# Shaping a nanobody against a molybdopterin synthase sulfur carrier subunit

Our starting design was a nanobody whose CDR3 lay along the C-terminal tail of its target, the molybdopterin synthase sulfur carrier subunit from Planctomycetota. Every structure and binding effect here was computed by a model, and none is an experimental result.

Target: MSDVRNIVRVQLFAAARDIAGREVVELEIVRPTEIATLRKQLLEMVPGLQPLANALLWAVNNEYVRDDRVVGPSDAVACFPPVSGG

Starting nanobody: QVQLQESGGGLVQPGGSLRLSCAASGFTVSSTIVGWFRQAPGKEREFVAASLEVGDWTNYADSVKGRFTISTDNAKNTVYLQMNSLNSGDTAVYYCAAPKTVALYYSRPGSYAYWGQGTQVTVSS

Numbering runs sequentially along each chain, without an antibody scheme. The binder's CDR1 and CDR2 gathered around the target's E63–R66 loop, with W57 reaching target P82. In CDR3, residues 101–104 met the target's F13, N62, Y64 and F80, while 105–108 followed its tail from P82 to G85.

Each round made substitutions in the best nanobody so far, which we'll call the reference.

## 1. V102E

We began in CDR3 with V102E, replacing a valine that rested against the target's Y64 and F80. The variant underperformed the starting design in silico. It had no reliable pose, and burying a carboxylate between aromatic rings was probably costly.

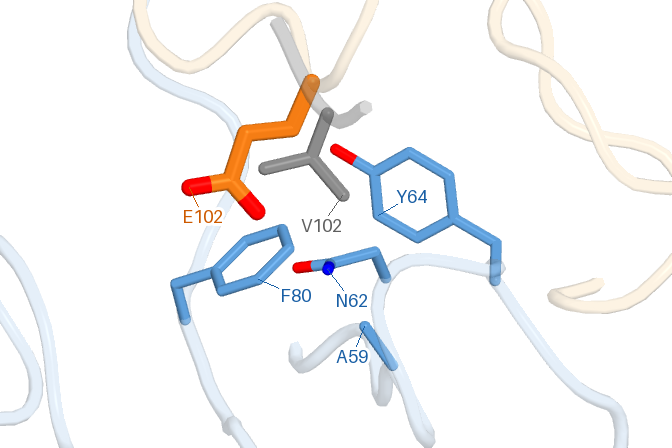
V102E near target A59, N62, Y64 and F80, with the old side chain gray, the new one orange and target residues blue. Here and below, any dashes link polar atoms that lie close in one sampled model; the text counts only contacts that most of the models share.

## 2. S31Y and A103I

S31Y replaced a CDR1 serine hydrogen-bonded to target E63, and A103I a CDR3 alanine that grazed target Y64. Predicted binding improved greatly, and this became the reference.

Y31 only brushed the target's Y64 and R66, but the I103 backbone hydrogen-bonded to Y64. Nearby, binder T101 bonded to the backbone of target N62, and V102 gained contact with target A59 and N62. CDR3 seemed better seated, though we can't divide the credit between the substitutions.

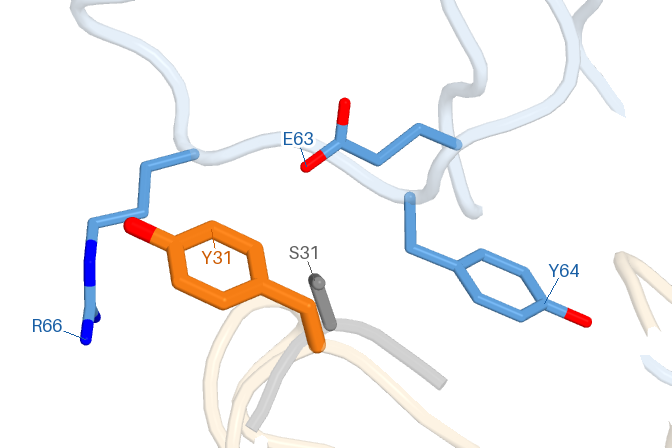
S31Y beside target E63, Y64 and R66.

## 3. E53D and V54A

In CDR2, E53D shortened a glutamate that skimmed target R66, while V54A trimmed a valine touching target Y64, V65 and R66. Predicted binding was essentially unchanged, so the reference stayed. D53 formed a salt bridge with R66, but A54 touched only that arginine. The gain and loss may have cancelled.

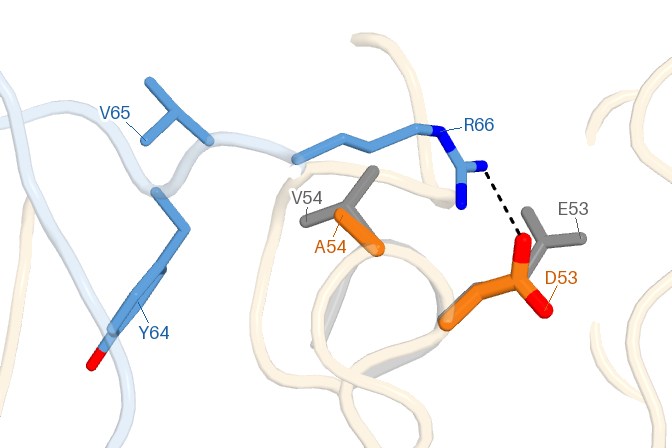
E53D and V54A with target Y64, V65 and R66.

## 4. T101N and L104Y

Next came T101N and L104Y. The threonine bonded to the backbone of target N62, while the leucine lay against target F80 and V83, pairing backbones with the latter. This variant heavily underperformed in silico and could not be placed with confidence. Tyrosine may have crowded the leucine's site, although the asparagine could also have been responsible.

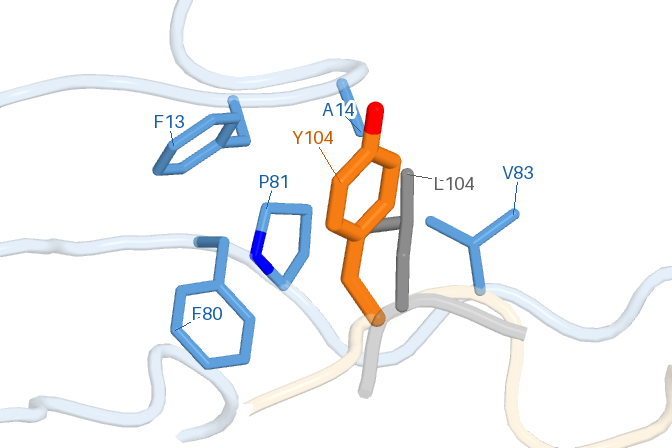
L104Y among target F13, A14, F80, P81 and V83.

## 5. Y105R

Y105R exchanged a CDR3 ring that covered target V83 and G85 for a flexible, charged chain. Predicted binding was reduced. Arginine kept the V83 contact but missed G85, and binder S107 lost its backbone pairing with target S84. The tyrosine may have helped hold the tail in place.

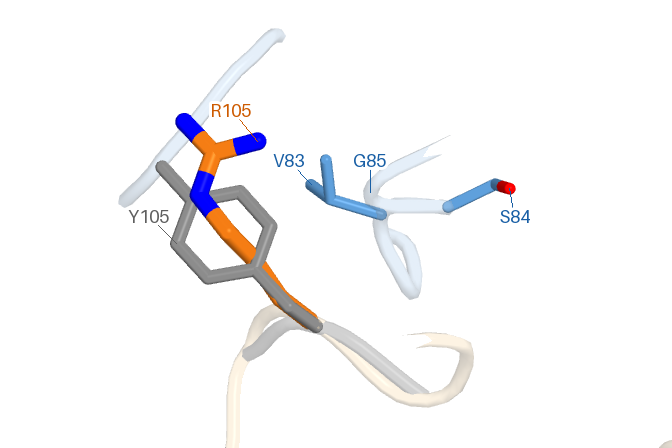
Y105R alongside target V83, S84 and G85.

## 6. I103V

I103V removed one carbon from the residue whose backbone bonded to target Y64. In silico, it underperformed the reference. That bond survived and binder Y105 gained contact with target S84, but V102 lost target A59. Perhaps isoleucine's extra bulk helped position its neighbor.

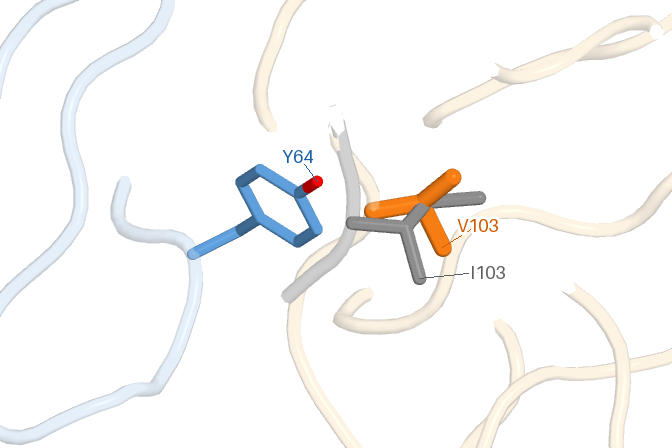
I103V next to target Y64.

## 7. S107G and R108G

S107G and R108G stripped two CDR3 side chains. The serine had hydrogen-bonded to target S84 and G86, and the arginine to the backbone of target G85. The variant outperformed the reference in silico and replaced it.

G107 kept the backbone pairing with S84, while G108 hardly reached that residue. The shrinking contacts don't explain the gain, though the glycines may have relieved strain in the loop.

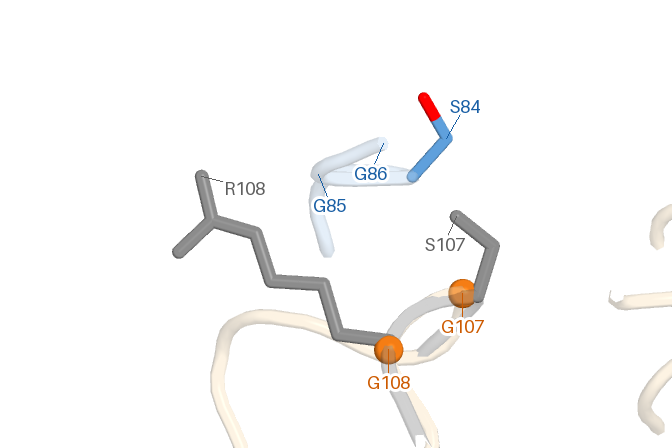
S107G and R108G along target S84, G85 and G86.

## 8. I103K and G107L

I103K and G107L altered two residues that bonded through their backbones, to target Y64 and S84 respectively. Predicted binding was sharply reduced, and no dependable pose emerged. Either the new charge at 103 or the bulk at 107 could have unsettled CDR3.

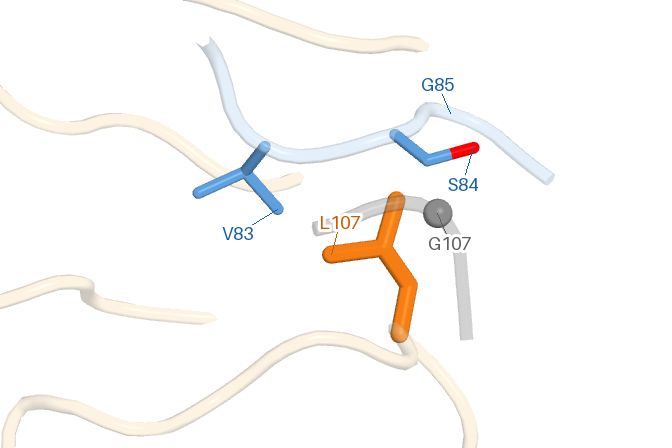
G107L near target V83, S84 and G85.

## 9. Y106L

Y106L replaced a tyrosine that spanned target P82, V83 and S84 and paired backbones with V83. The result was a large reduction in predicted binding.

Leucine kept P82 and V83, including the backbone bond, but lost S84. Binder G107 also lost its bond to S84, and farther away T101 and V54 lost their links to target N62 and V65. The broad ring apparently steadied much of the interface.

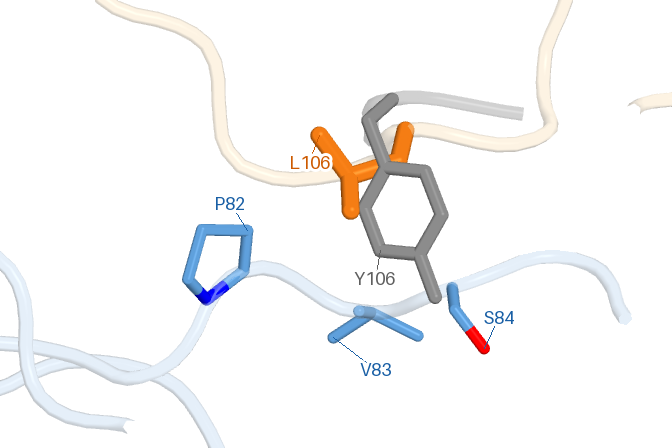
Y106L against target P82, V83 and S84.

## 10. S30F and G107N

S30F changed a CDR1 serine with no lasting target contact, and G107N the glycine paired with target S84. Together they underperformed by a wide margin in silico.

F30 reached target R66, and N107 touched S84 and bonded to the G85 backbone. However, the backbone pairing with S84 disappeared, as did binder W57's contact with target L57. The new contacts seemed poor compensation.

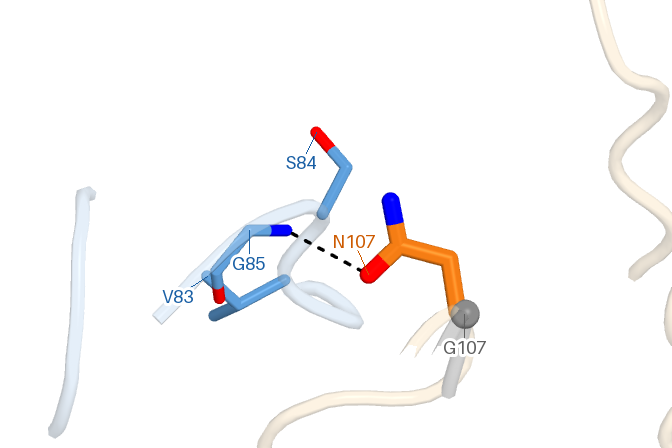
G107N beside target V83, S84 and G85.

## 11. L104A and Y106N

L104A and Y106N shrank the residues flanking target V83, which also touched target F80 and P82 respectively. Predicted binding was greatly reduced, with the pose left uncertain. Removing so much nonpolar surface probably left their backbone bonds to V83 unsupported.

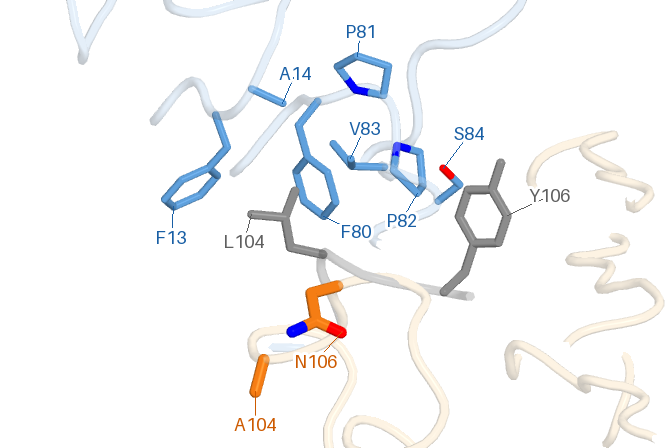
L104A and Y106N, overlaid on the earlier design's pose, with target F13, A14 and F80–S84.

## 12. V102D and L104R

V102D and L104R introduced opposite charges. The valine had nestled among target A59, N62, E63, Y64 and F80, and the leucine against F80 and V83. The pair severely underperformed in silico and yielded no trustworthy pose. As in round 1, charge probably suited this largely nonpolar patch poorly.

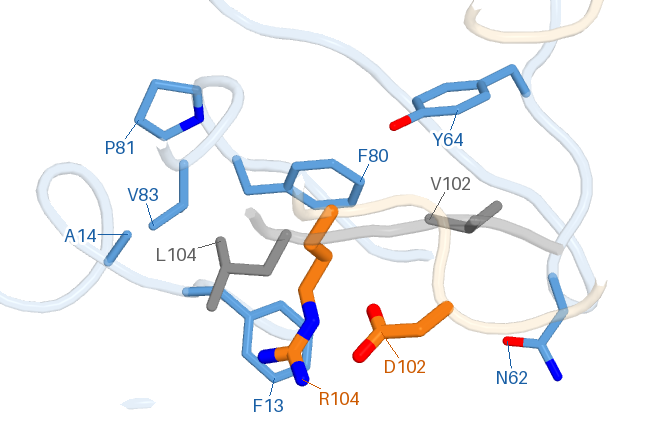
V102D and L104R amid target F13, N62, Y64, F80 and V83.

## 13. I33V and Y105F

I33V shortened a CDR1 contact with target Y64, while Y105F removed the hydroxyl from the ring over target V83 and G85. Predicted binding was strongly reduced. The model could not settle on a pose, leaving no contacts to tell us which conservative change mattered.

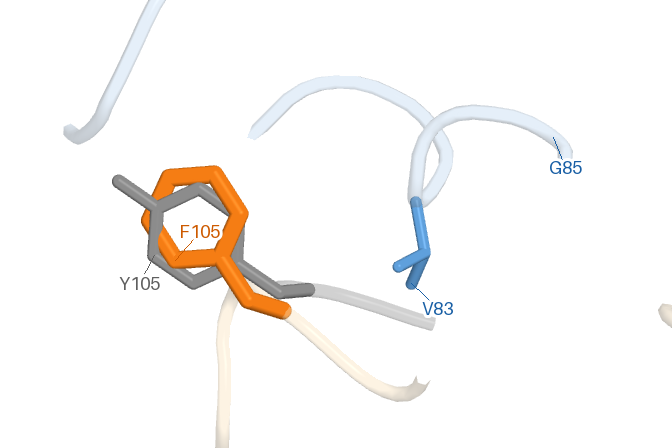
Y105F with target V83 and G85.

## 14. S30L and L104F

S30L changed the CDR1 serine that stood clear of the target, and L104F enlarged the leucine against target F80 and V83. In silico, this combination underperformed considerably.

L30 reached target R66. F104 touched target F13 and F80 and kept its backbone bond to V83, but lost the packing there. Binder T101 and V102 also lost their links to the target's N62 backbone and A59, respectively, suggesting that CDR3 had shifted.

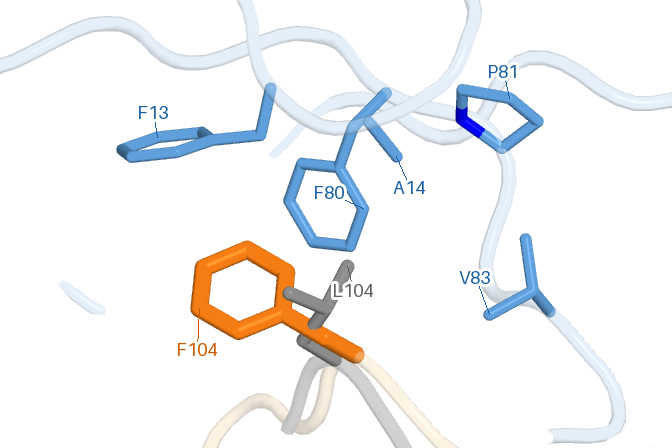
L104F among target F13, A14, F80, P81 and V83.

## 15. G108P

G108P put a rigid residue in place of a glycine that only grazed target S84. Predicted binding improved, giving us a new reference. Proline rested against target G85, and binder T101 gained a hydrogen bond to target N62. Restricting the backbone may have favored the loop's bound shape.

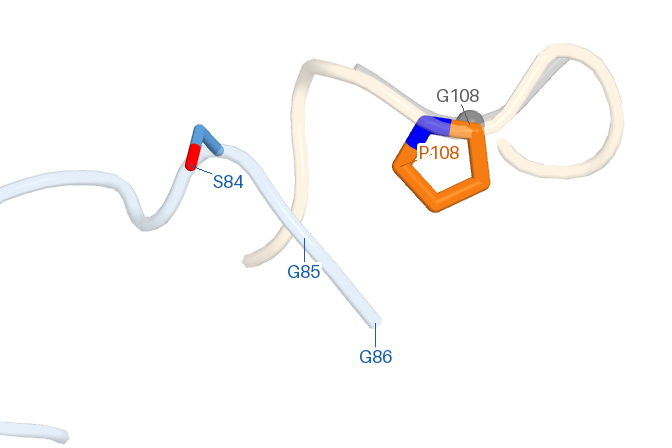
G108P near target S84, G85 and G86.

## 16. V102F

V102F enlarged the valine enclosed by target A59, N62, E63, Y64 and F80. It substantially underperformed the reference in silico.

The ring reached target F13 but lost E63. Binder L104 traded its packing against target V83 for F13, and T101 lost its bond to N62. The site seemed too tight to accept phenylalanine without displacing its neighbors.

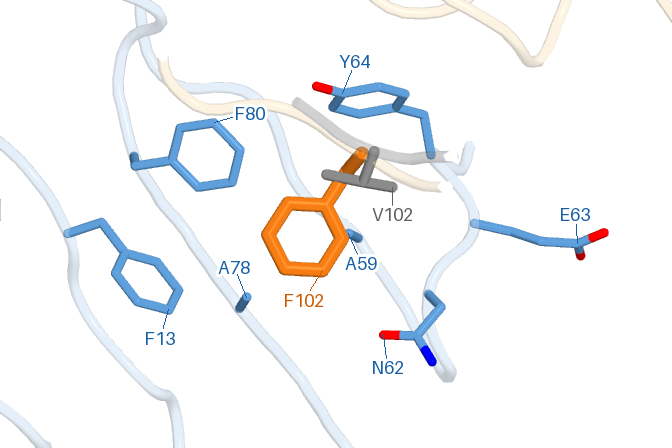
V102F surrounded by target F13, A59, N62, E63, Y64 and F80.

## 17. W57Y and V102G

W57Y reduced the CDR2 ring bridging target L57 and P82, while V102G removed the side chain beside target Y64 and F80. A steep reduction in predicted binding followed, with no credible pose. Both substitutions removed nonpolar surface, and either could have loosened the fit.

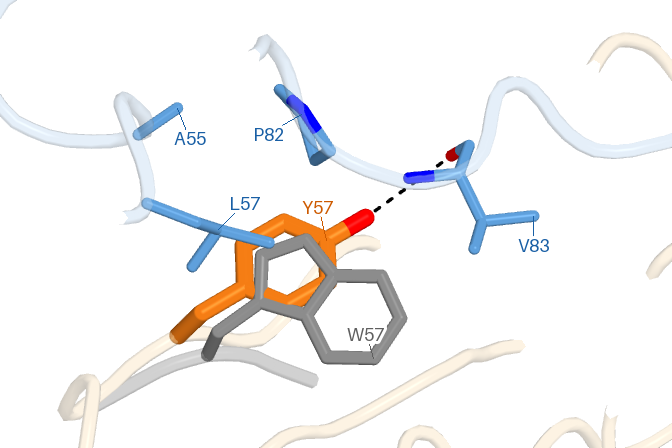
W57Y near target A55, L57, P82 and V83.

## 18. Y31S and G107D

Y31S restored serine where tyrosine had brushed target Y64 and R66, and G107D added an acid to the residue paired with target S84. Predicted binding was greatly reduced.

S31 grazed target E63 and Y64. D107 bonded to S84 and the G85 backbone, but the backbone pairing was gone. Binder P108 lost target G85, and T101 its bond to N62. This resembled round 10, hinting at position 107 without isolating it.

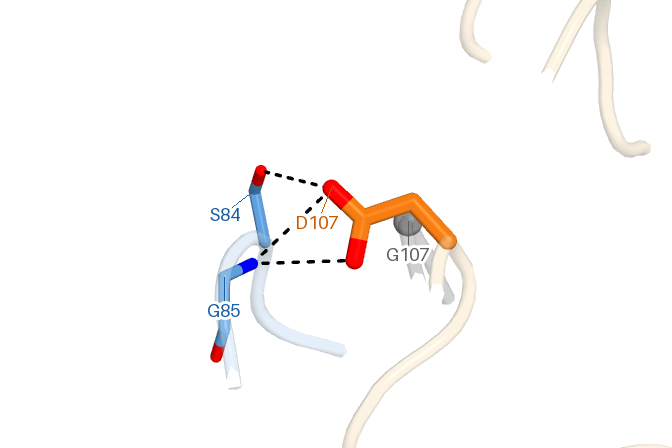
G107D beside target S84 and G85.

## What the predictions favored

The best design came from round 15 and carried S31Y, A103I, S107G and R108P. It far outperformed the start in silico, with a confidently modelled interface.

Final nanobody: QVQLQESGGGLVQPGGSLRLSCAASGFTVSYTIVGWFRQAPGKEREFVAASLEVGDWTNYADSVKGRFTISTDNAKNTVYLQMNSLNSGDTAVYYCAAPKTVILYYGPPGSYAYWGQGTQVTVSS

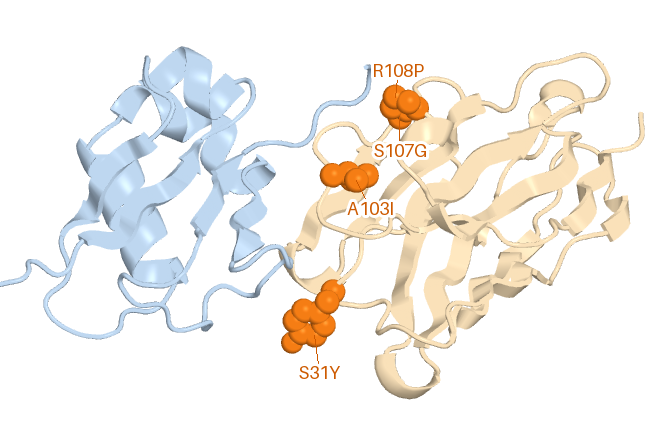
The final complex, with the target pale blue, the binder pale orange and side chains that differ from the start as orange spheres.

CDR3 carried most of the interface. Against the target's A59, Y64 and F80, the predictions favored a compact nonpolar residue at binder position 102, with valine preferred to glutamate or phenylalanine. Beside it they favored I103 over valine. T101 and L104 stayed too, though their replacements were only tried in pairs.

Along the target's tail, they favored backbone pairing from binder positions 104, 106 and 107, supported by tyrosines at 105 and 106 and followed by glycine and proline. Binder I33, L52, V54 and W57 supplied nonpolar contacts around target L57, Y64 and P82, and E53 formed a salt bridge with target R66 in the final model.

The predictions argued against charging or resizing the residues at 102 and 104, giving up the tyrosines along the tail, and adding bulk at 107. They favored a snug CDR3 with its backbone bonds intact over extra side-chain contacts.